The target was an anti-sigma factor antagonist from Bacillales, a member of a family that helps regulate bacterial transcription. Its binding site was a largely hydrophobic helical surface, bordered by loops and several acidic side chains.

Target sequence: MNYSIVEKGNDSLEVWIEGDIDIDSTEEFDEHLVPLMEKHRSVTLSLQDVPFVDSSGIGVLLNTVRNLNDKGIAISIRNVQKEVMEVFELLEIPEILGRNVLG

The starting design was a helical minibinder of 73 residues: PSPRLRRRLRRIKTIFEAAAMLYAERGDGLDAARRKVRELRENHEATLPAEEARRAFDFHAQRYLDAVERLNQ

Predicted starting complex, target first:
């Protein structure tokens, strides 16, 4: 998993993920991405270049959203590929996260 | 296995492992879990039934149902 960071203005962050989100992603999220996101008021996470998310990856995303929401930080997950979104919908992920997070 | 089959097998495993993580502890019971398996089968297998994919679906679905049963005992 690789990522890119774009500062979009005062307190807004875009994070672009590339590659699969899986168990190997936990460390990158917990040690690098989440601490950076916590310094901002608004975060957009783009999955445009993420072809696959496994069960561990779903857990990482859920925990990340929950962590940021608990701190009052707005987060949205955008550009989810069709096959990944189909899995999310089968598991009712948009309902769990809220349609404002994942539409 | 072909790249297409390998991707399909990963998807099946993901769906049921995530379902266990998210829903096995919700207390909806074994009957609700069986209905969920039926819904997933109809949505997932309608496109291309390969025998290996069908066996993988059944294997992971049974593991999920077993987890639900244990949590309701």
């Amino acid at each position: 998993m690789n990522y890119s960071i774009v500062e979009k203005g005062n307190d807004s962050l875009e994070v672009w993920i590339e590659g699969d989100i899986d168990i190997d992603s936990t460390e990158e999220f917990d040690e690098h991405l989440v601490p950076l996101m916590e310094k901002h008021r608004s975060v957009t996470l783009s999955l445009q270049d993420v072809p696959f998310v496994d069960s561990s990856g779903i857990g990482v995303l859920l925990n990340t959203v929950r962590n940021l929401n608990d701190k009052g930080i707005a987060i949205s997950i955008r550009n989810v590929q069709k096959e990944v979104m189909e899995v999310f919908e089968l598991l009712e992920i948009p309902e769990i996260l809220g349609r404002n997070v994942l539409g | 296995p072909s790249p297409r089959l390998r991707r399909r097998l990963r998807r099946i495993k993901t769906i049921f492992e995530a379902a266990a993580m998210l829903y096995a502890e919700r207390g909806d019971g074994l009957d609700a879990a069986r209905r969920k398996v039926r819904e997933l089968r109809e949505n997932h297998e309608a496109t291309l039934p390969a025998e290996e994919a069908r066996r993988a679906f059944d294997f992971h679905a049974q593991r999920y149902l077993d987890a639900v049963e244990r949590l309701n005992q």

The binder's first helix ran from target F52, past S55, to L91 and I96, while its second helix covered target L90. All structures and effects on binding described here were computed, and none was measured at the bench. Each mutation was made in the best design so far, called the reference, and judged against it.

## Round 1: R10I

Binder R10, in the first helix, formed a salt bridge with target D20 and rested against F52. Binding was evaluated for R10I, which was predicted to neither help nor hurt.

Isoleucine kept the F52 contact but lost the salt bridge, suggesting that the charge pair was dispensable, although contacts also shifted farther along the helix. The starting design remained the reference.

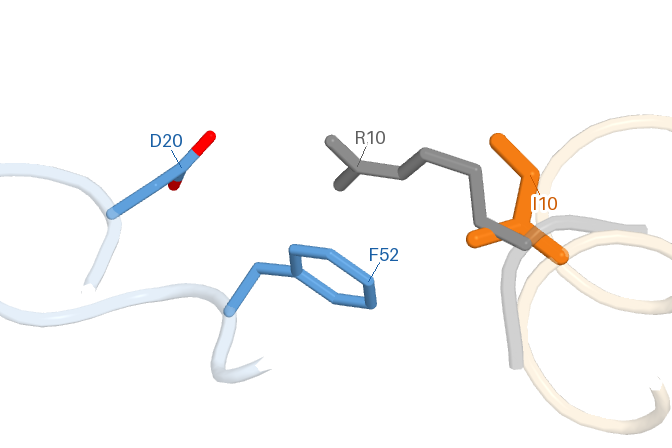
R10I near target D20 and F52, with the old side chain in gray, the new one in orange and target residues in blue. Dashes in these pictures mark polar contacts in a single prediction; the text counts only contacts that most of the models share.

## Round 2: R11E

Next door, binder R11 paired with target E86 and touched V87. R11E, compared with the reference, was predicted to enhance affinity.

Glutamate gave up the salt bridge, kept V87 and added target F52. One turn away, binder R7 now hydrogen-bonded to the backbone of target P51 and lay against F52 and E83. The shorter, acidic side chain probably made room for R7 and may have helped position it. R11E was carried forward.

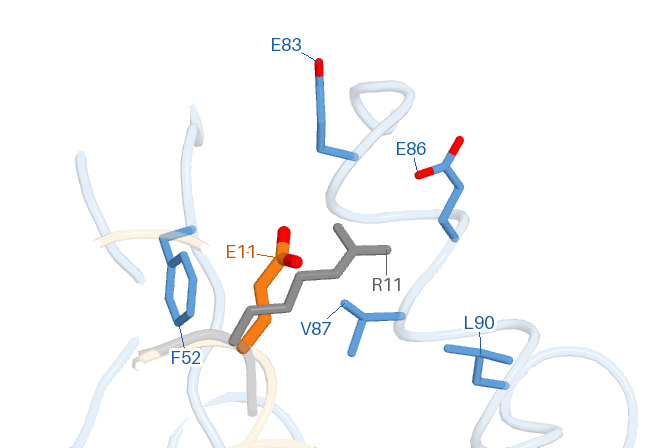
R11E with target F52, E83, E86, V87 and L90.

## Round 3: R10H

In the new reference, binder R10 still contacted target D20 and F52. With R10H, the modelled complex seemed just as tightly bound.

Histidine, like isoleucine, retained only F52, again implying that the D20 salt bridge added little. The reference was unchanged.

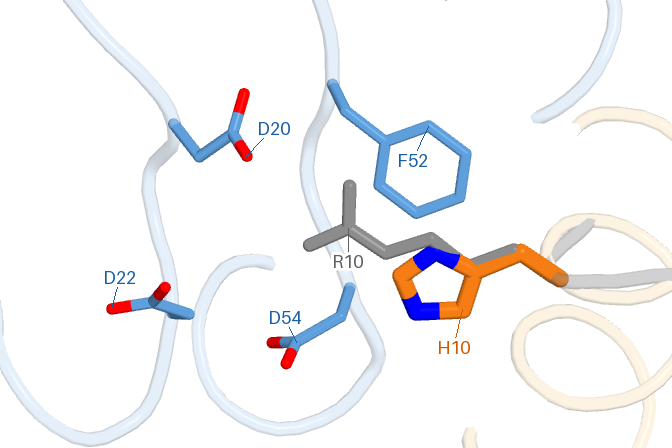
R10H with target D20, D22, F52 and D54.

## Round 4: N43L

Binder N43, in the second helix, leaned on target L90. The short version of the prediction for N43L: likely no change.

Leucine touched the same residue, so a more hydrophobic partner for L90 apparently offered no advantage here. N43 stayed.

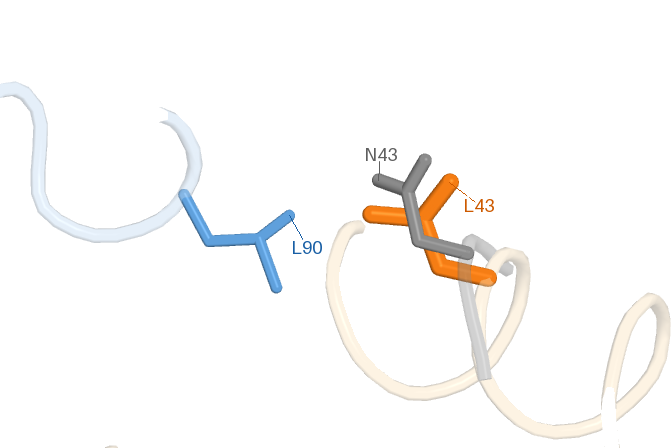
N43L beside target L90.

## Round 5: E11Y

Binder E11 sat against target F52 and V87. In the predictions, E11Y appeared to compromise binding.

Tyrosine kept those contacts, reached target E83 and hydrogen-bonded to the P51 backbone, while binder R7 lost its hold on P51 and F52. The ring seemed to displace a neighbour that did the job better. E11 was retained.

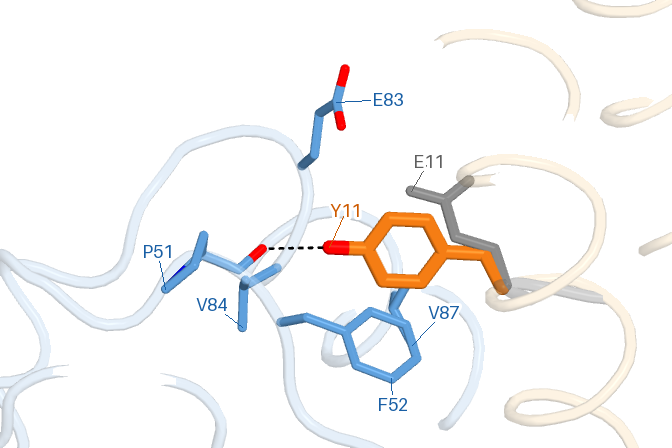
E11Y with target P51, F52, E83, V84 and V87.

## Round 6: R7D

Binder R7, early in the first helix, engaged the backbone of target P51 along with F52 and E83. R7D appeared to impair predicted binding.

Aspartate made no lasting target contact, and binder E11 slipped off F52. It was probably too short, could not donate the hydrogen bond, and placed a negative charge near target E83. The reference kept R7.

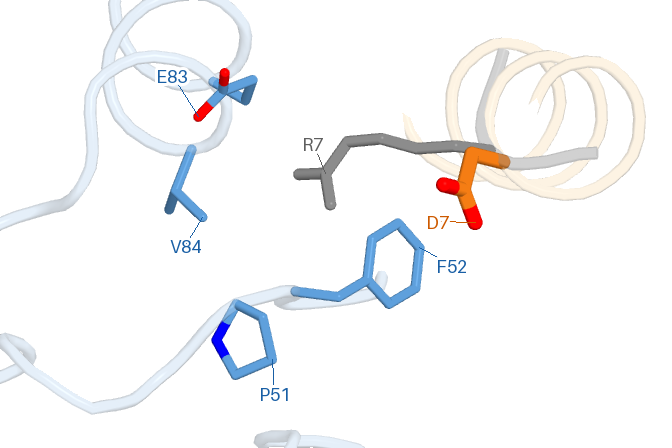
R7D with target P51, F52, E83 and V84.

## Round 7: E11F

This round returned to binder E11 and its contacts with target F52 and V87. Binding was computed for E11F, and the mutation hurt it.

Phenylalanine spread across target F52, E83, V84 and V87, but binder R7 lost F52 and binder K36 lost its hydrogen bond to the target L90 backbone. As with tyrosine, a broader footprint apparently failed to repay the disturbance elsewhere. The mutation was dropped.

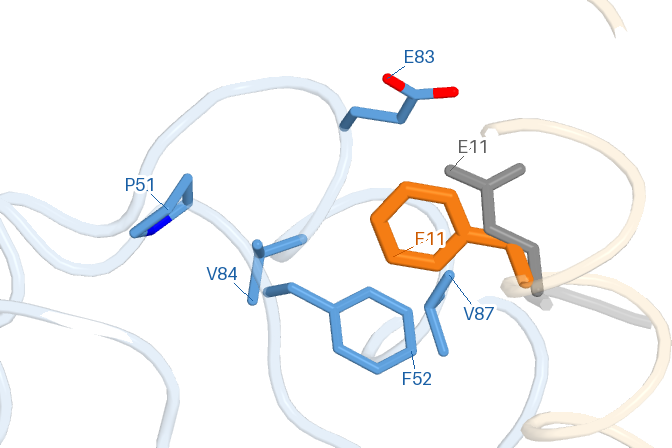
E11F with target P51, F52, E83, V84 and V87.

## Round 8: A18N

Binder A18, midway along the first helix, nestled against target S55 and L91. A18N was predicted to reduce affinity sharply relative to the reference.

The variant could not be placed reliably on the target, so there were no new contacts to read. A larger, polar side chain plausibly did not fit where a methyl group had been tucked. A18 stayed.

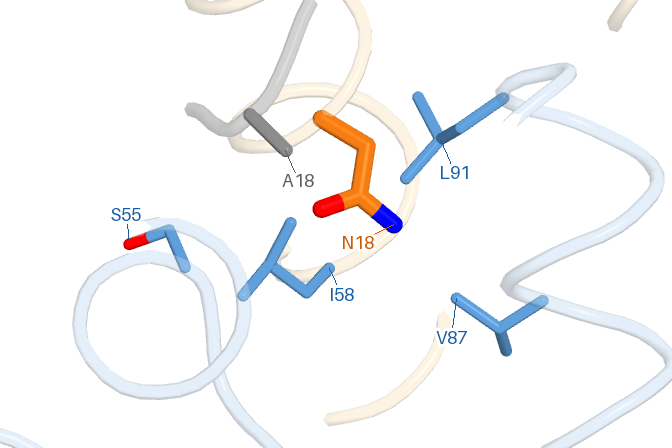
A18N, laid onto the earlier design's pose, with target S55, I58, V87 and L91.

## Round 9: A19L

The adjacent binder residue, A19, only grazed target L91. With A19L, the modelled complex seemed more tightly bound.

Leucine made full contact with L91, presumably burying hydrophobic surface that alanine could not reach, although binder A18 lost touch with target S55. A19L joined R11E in the reference.

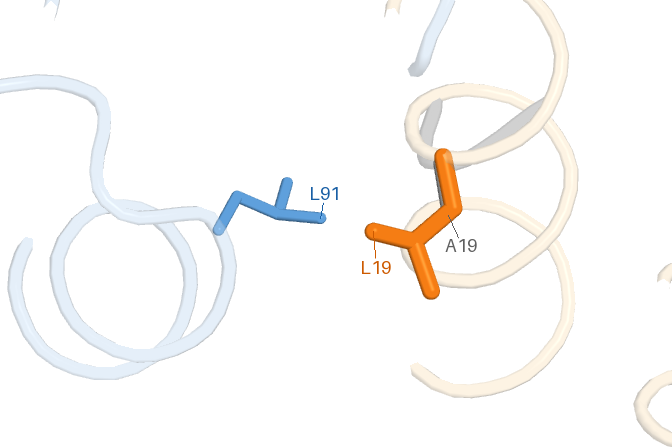
A19L beside target L91.

## Round 10: L22M

Binder L22, a turn farther on, lay against target I96. The predicted verdict on L22M: likely worse binding.

Methionine contacted target L91 instead. Since binder A18 and L19 already covered L91, giving up I96 may have been a poor trade. L22 was retained.

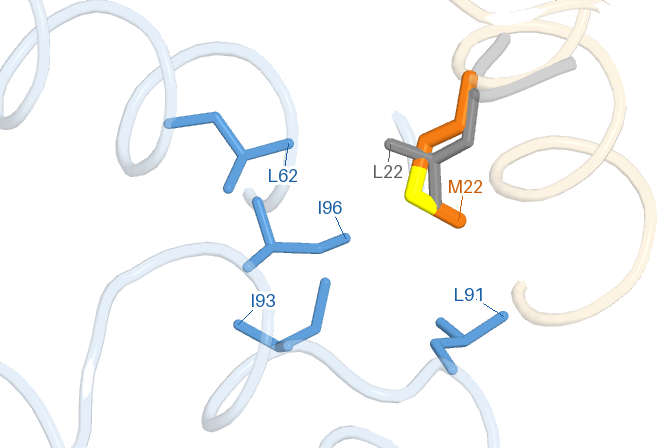
L22M with target L62, L91, I93 and I96.

## Round 11: E51P

Binder E51, in the third helix, had no persistent contact with the target. By the calculations, E51P appeared neutral for binding.

Proline also stayed clear of the target. It often disrupts helices, but may have been tolerated because it lay near the start of this one. The reference was unchanged.

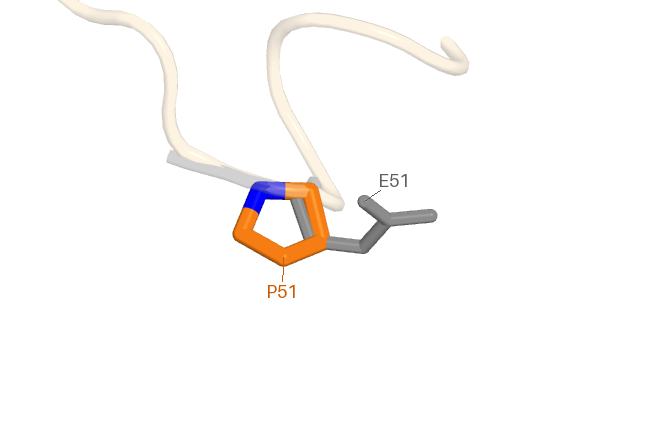
E51P in the binder, with no target residue close enough to draw.

## Round 12: Y23A

Binder Y23, in the first helix, had hydrogen-bonded to the target L91 backbone in the starting design but made no stable contact in the reference. Y23A appeared to have no effect on predicted binding.

Alanine made no contact either, and the salt bridge from binder K36 to target E92 disappeared. Neither the ring nor that charge pair seemed essential. The mutation was not kept.

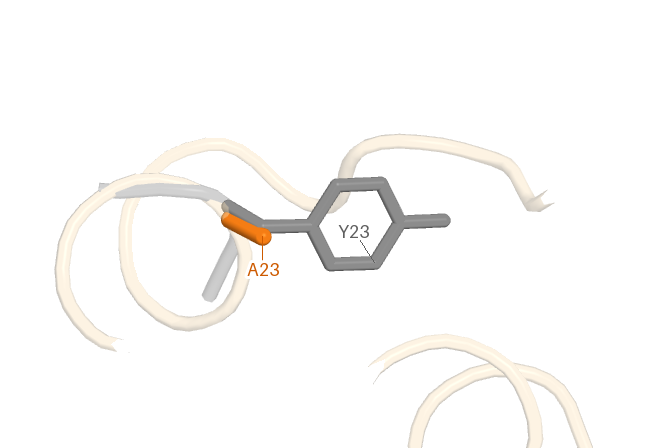
Y23A, with no target residue near enough to show.

## Round 13: L19S

Binder L19 rested on target L91. Binding was evaluated for L19S, which was predicted to hurt it severely.

Serine scarcely reached L91, and the return of binder A18 to target S55 did not compensate. Together with the alanine result, this suggested that position 19 needed hydrophobic bulk. L19 stayed.

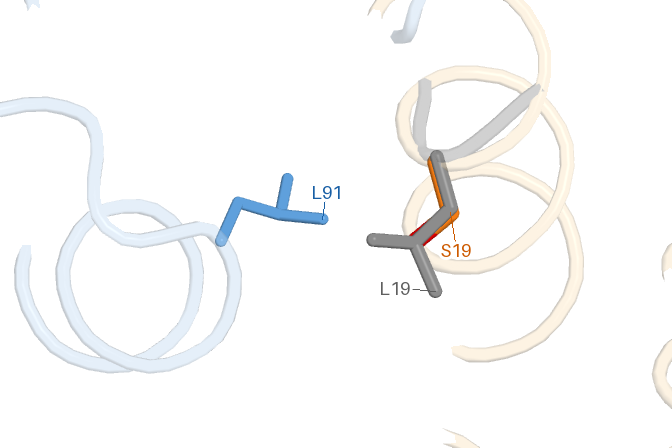
L19S beside target L91.

## Round 14: L48G

Binder L48 lay in the loop between the second and third helices, without a steady partner on the target. Compared with the reference, L48G was predicted to enhance affinity.

Glycine had no partner either, so the contacts did not explain the gain. Its backbone freedom may have eased the turn, but that is conjecture. L48G was carried forward.

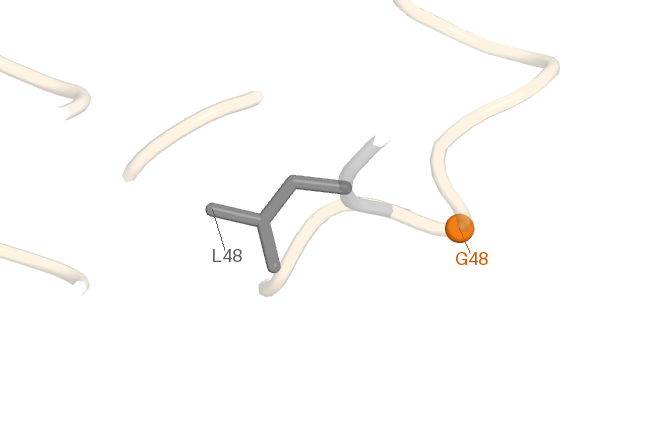
L48G, with no target residue close enough to draw.

## Round 15: E11R

Binder E11 still touched target F52 and V87. With E11R, which restored the starting residue, the modelled complex seemed more loosely bound.

Arginine regained the salt bridge to target E86, but binder R7 lost target P51, F52 and E83. Of the residues tried at position 11, only glutamate left R7 on F52, which probably explained its advantage. The reference kept E11.

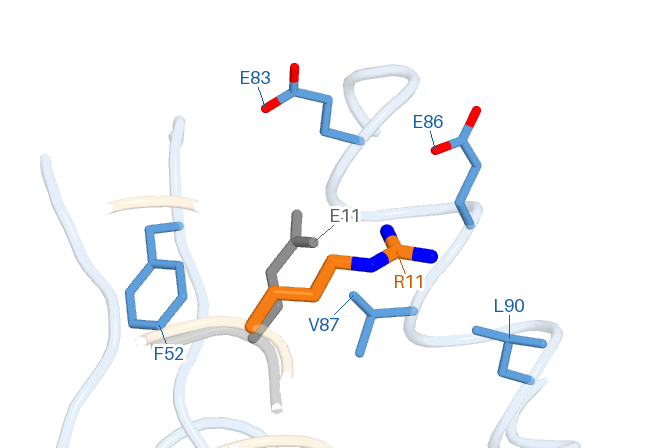
E11R with target F52, E83, E86, V87 and L90.

## Round 16: R10K

Binder R10 continued to span target D20 and F52. In short, the prediction for R10K: likely no change.

Despite its positive charge, lysine kept only F52. Every residue tried here preserved that contact, so it may have mattered more than the charge pair. R10 stayed.

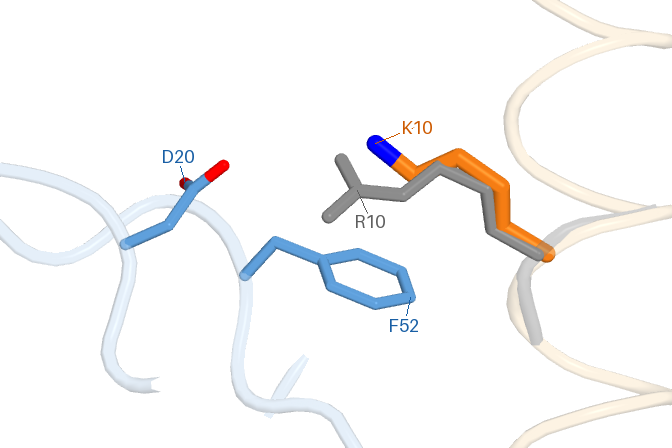
R10K with target D20 and F52.

## Round 17: M21L

Binder M21, in the first helix, lay over target G59. M21L appeared to leave predicted binding unaffected.

Leucine only brushed target G59 and L62, suggesting that a close fit was not critical here. The mutation was not adopted.

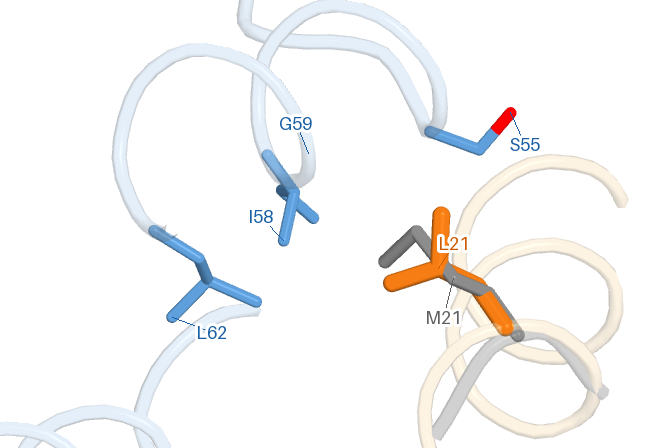
M21L with target S55, I58, G59 and L62.

## The best design

The best design was R11E + A19L + L48G, which had a confidently modelled interface and was predicted to bind far better than the start.

Its sequence: PSPRLRRRLREIKTIFEALAMLYAERGDGLDAARRKVRELRENHEATGPAEEARRAFDFHAQRYLDAVERLNQ

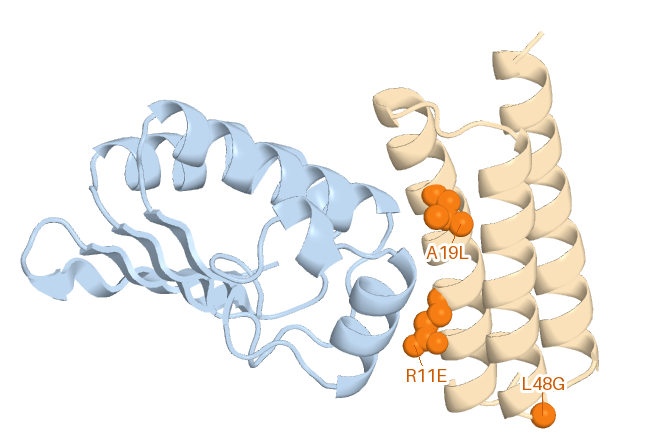
The whole final complex, with the target in pale blue, the binder in pale orange and the side chains that differ from the start as orange spheres.

## What this target wants

The predictions favored a first helix with a closely fitted hydrophobic centre: a small alanine at binder position 18, leucine at 19 against target L91, and leucine at 22 against target I96. Earlier in that helix, they favored arginine at 7 to engage the target P51 backbone and F52, with glutamate at 11 apparently leaving it room. Glycine at binder loop position 48 also helped, for reasons the interface did not reveal.

Binder T14, E17, E25, K36 and L40 completed the modelled interface but were never mutated, while positions 10, 21, 23, 43 and 51 tolerated the replacements tried. The predictions argued most strongly against polar side chains at binder positions 18 and 19, and also against aspartate at 7, methionine at 22, and arginine or aromatic rings at 11.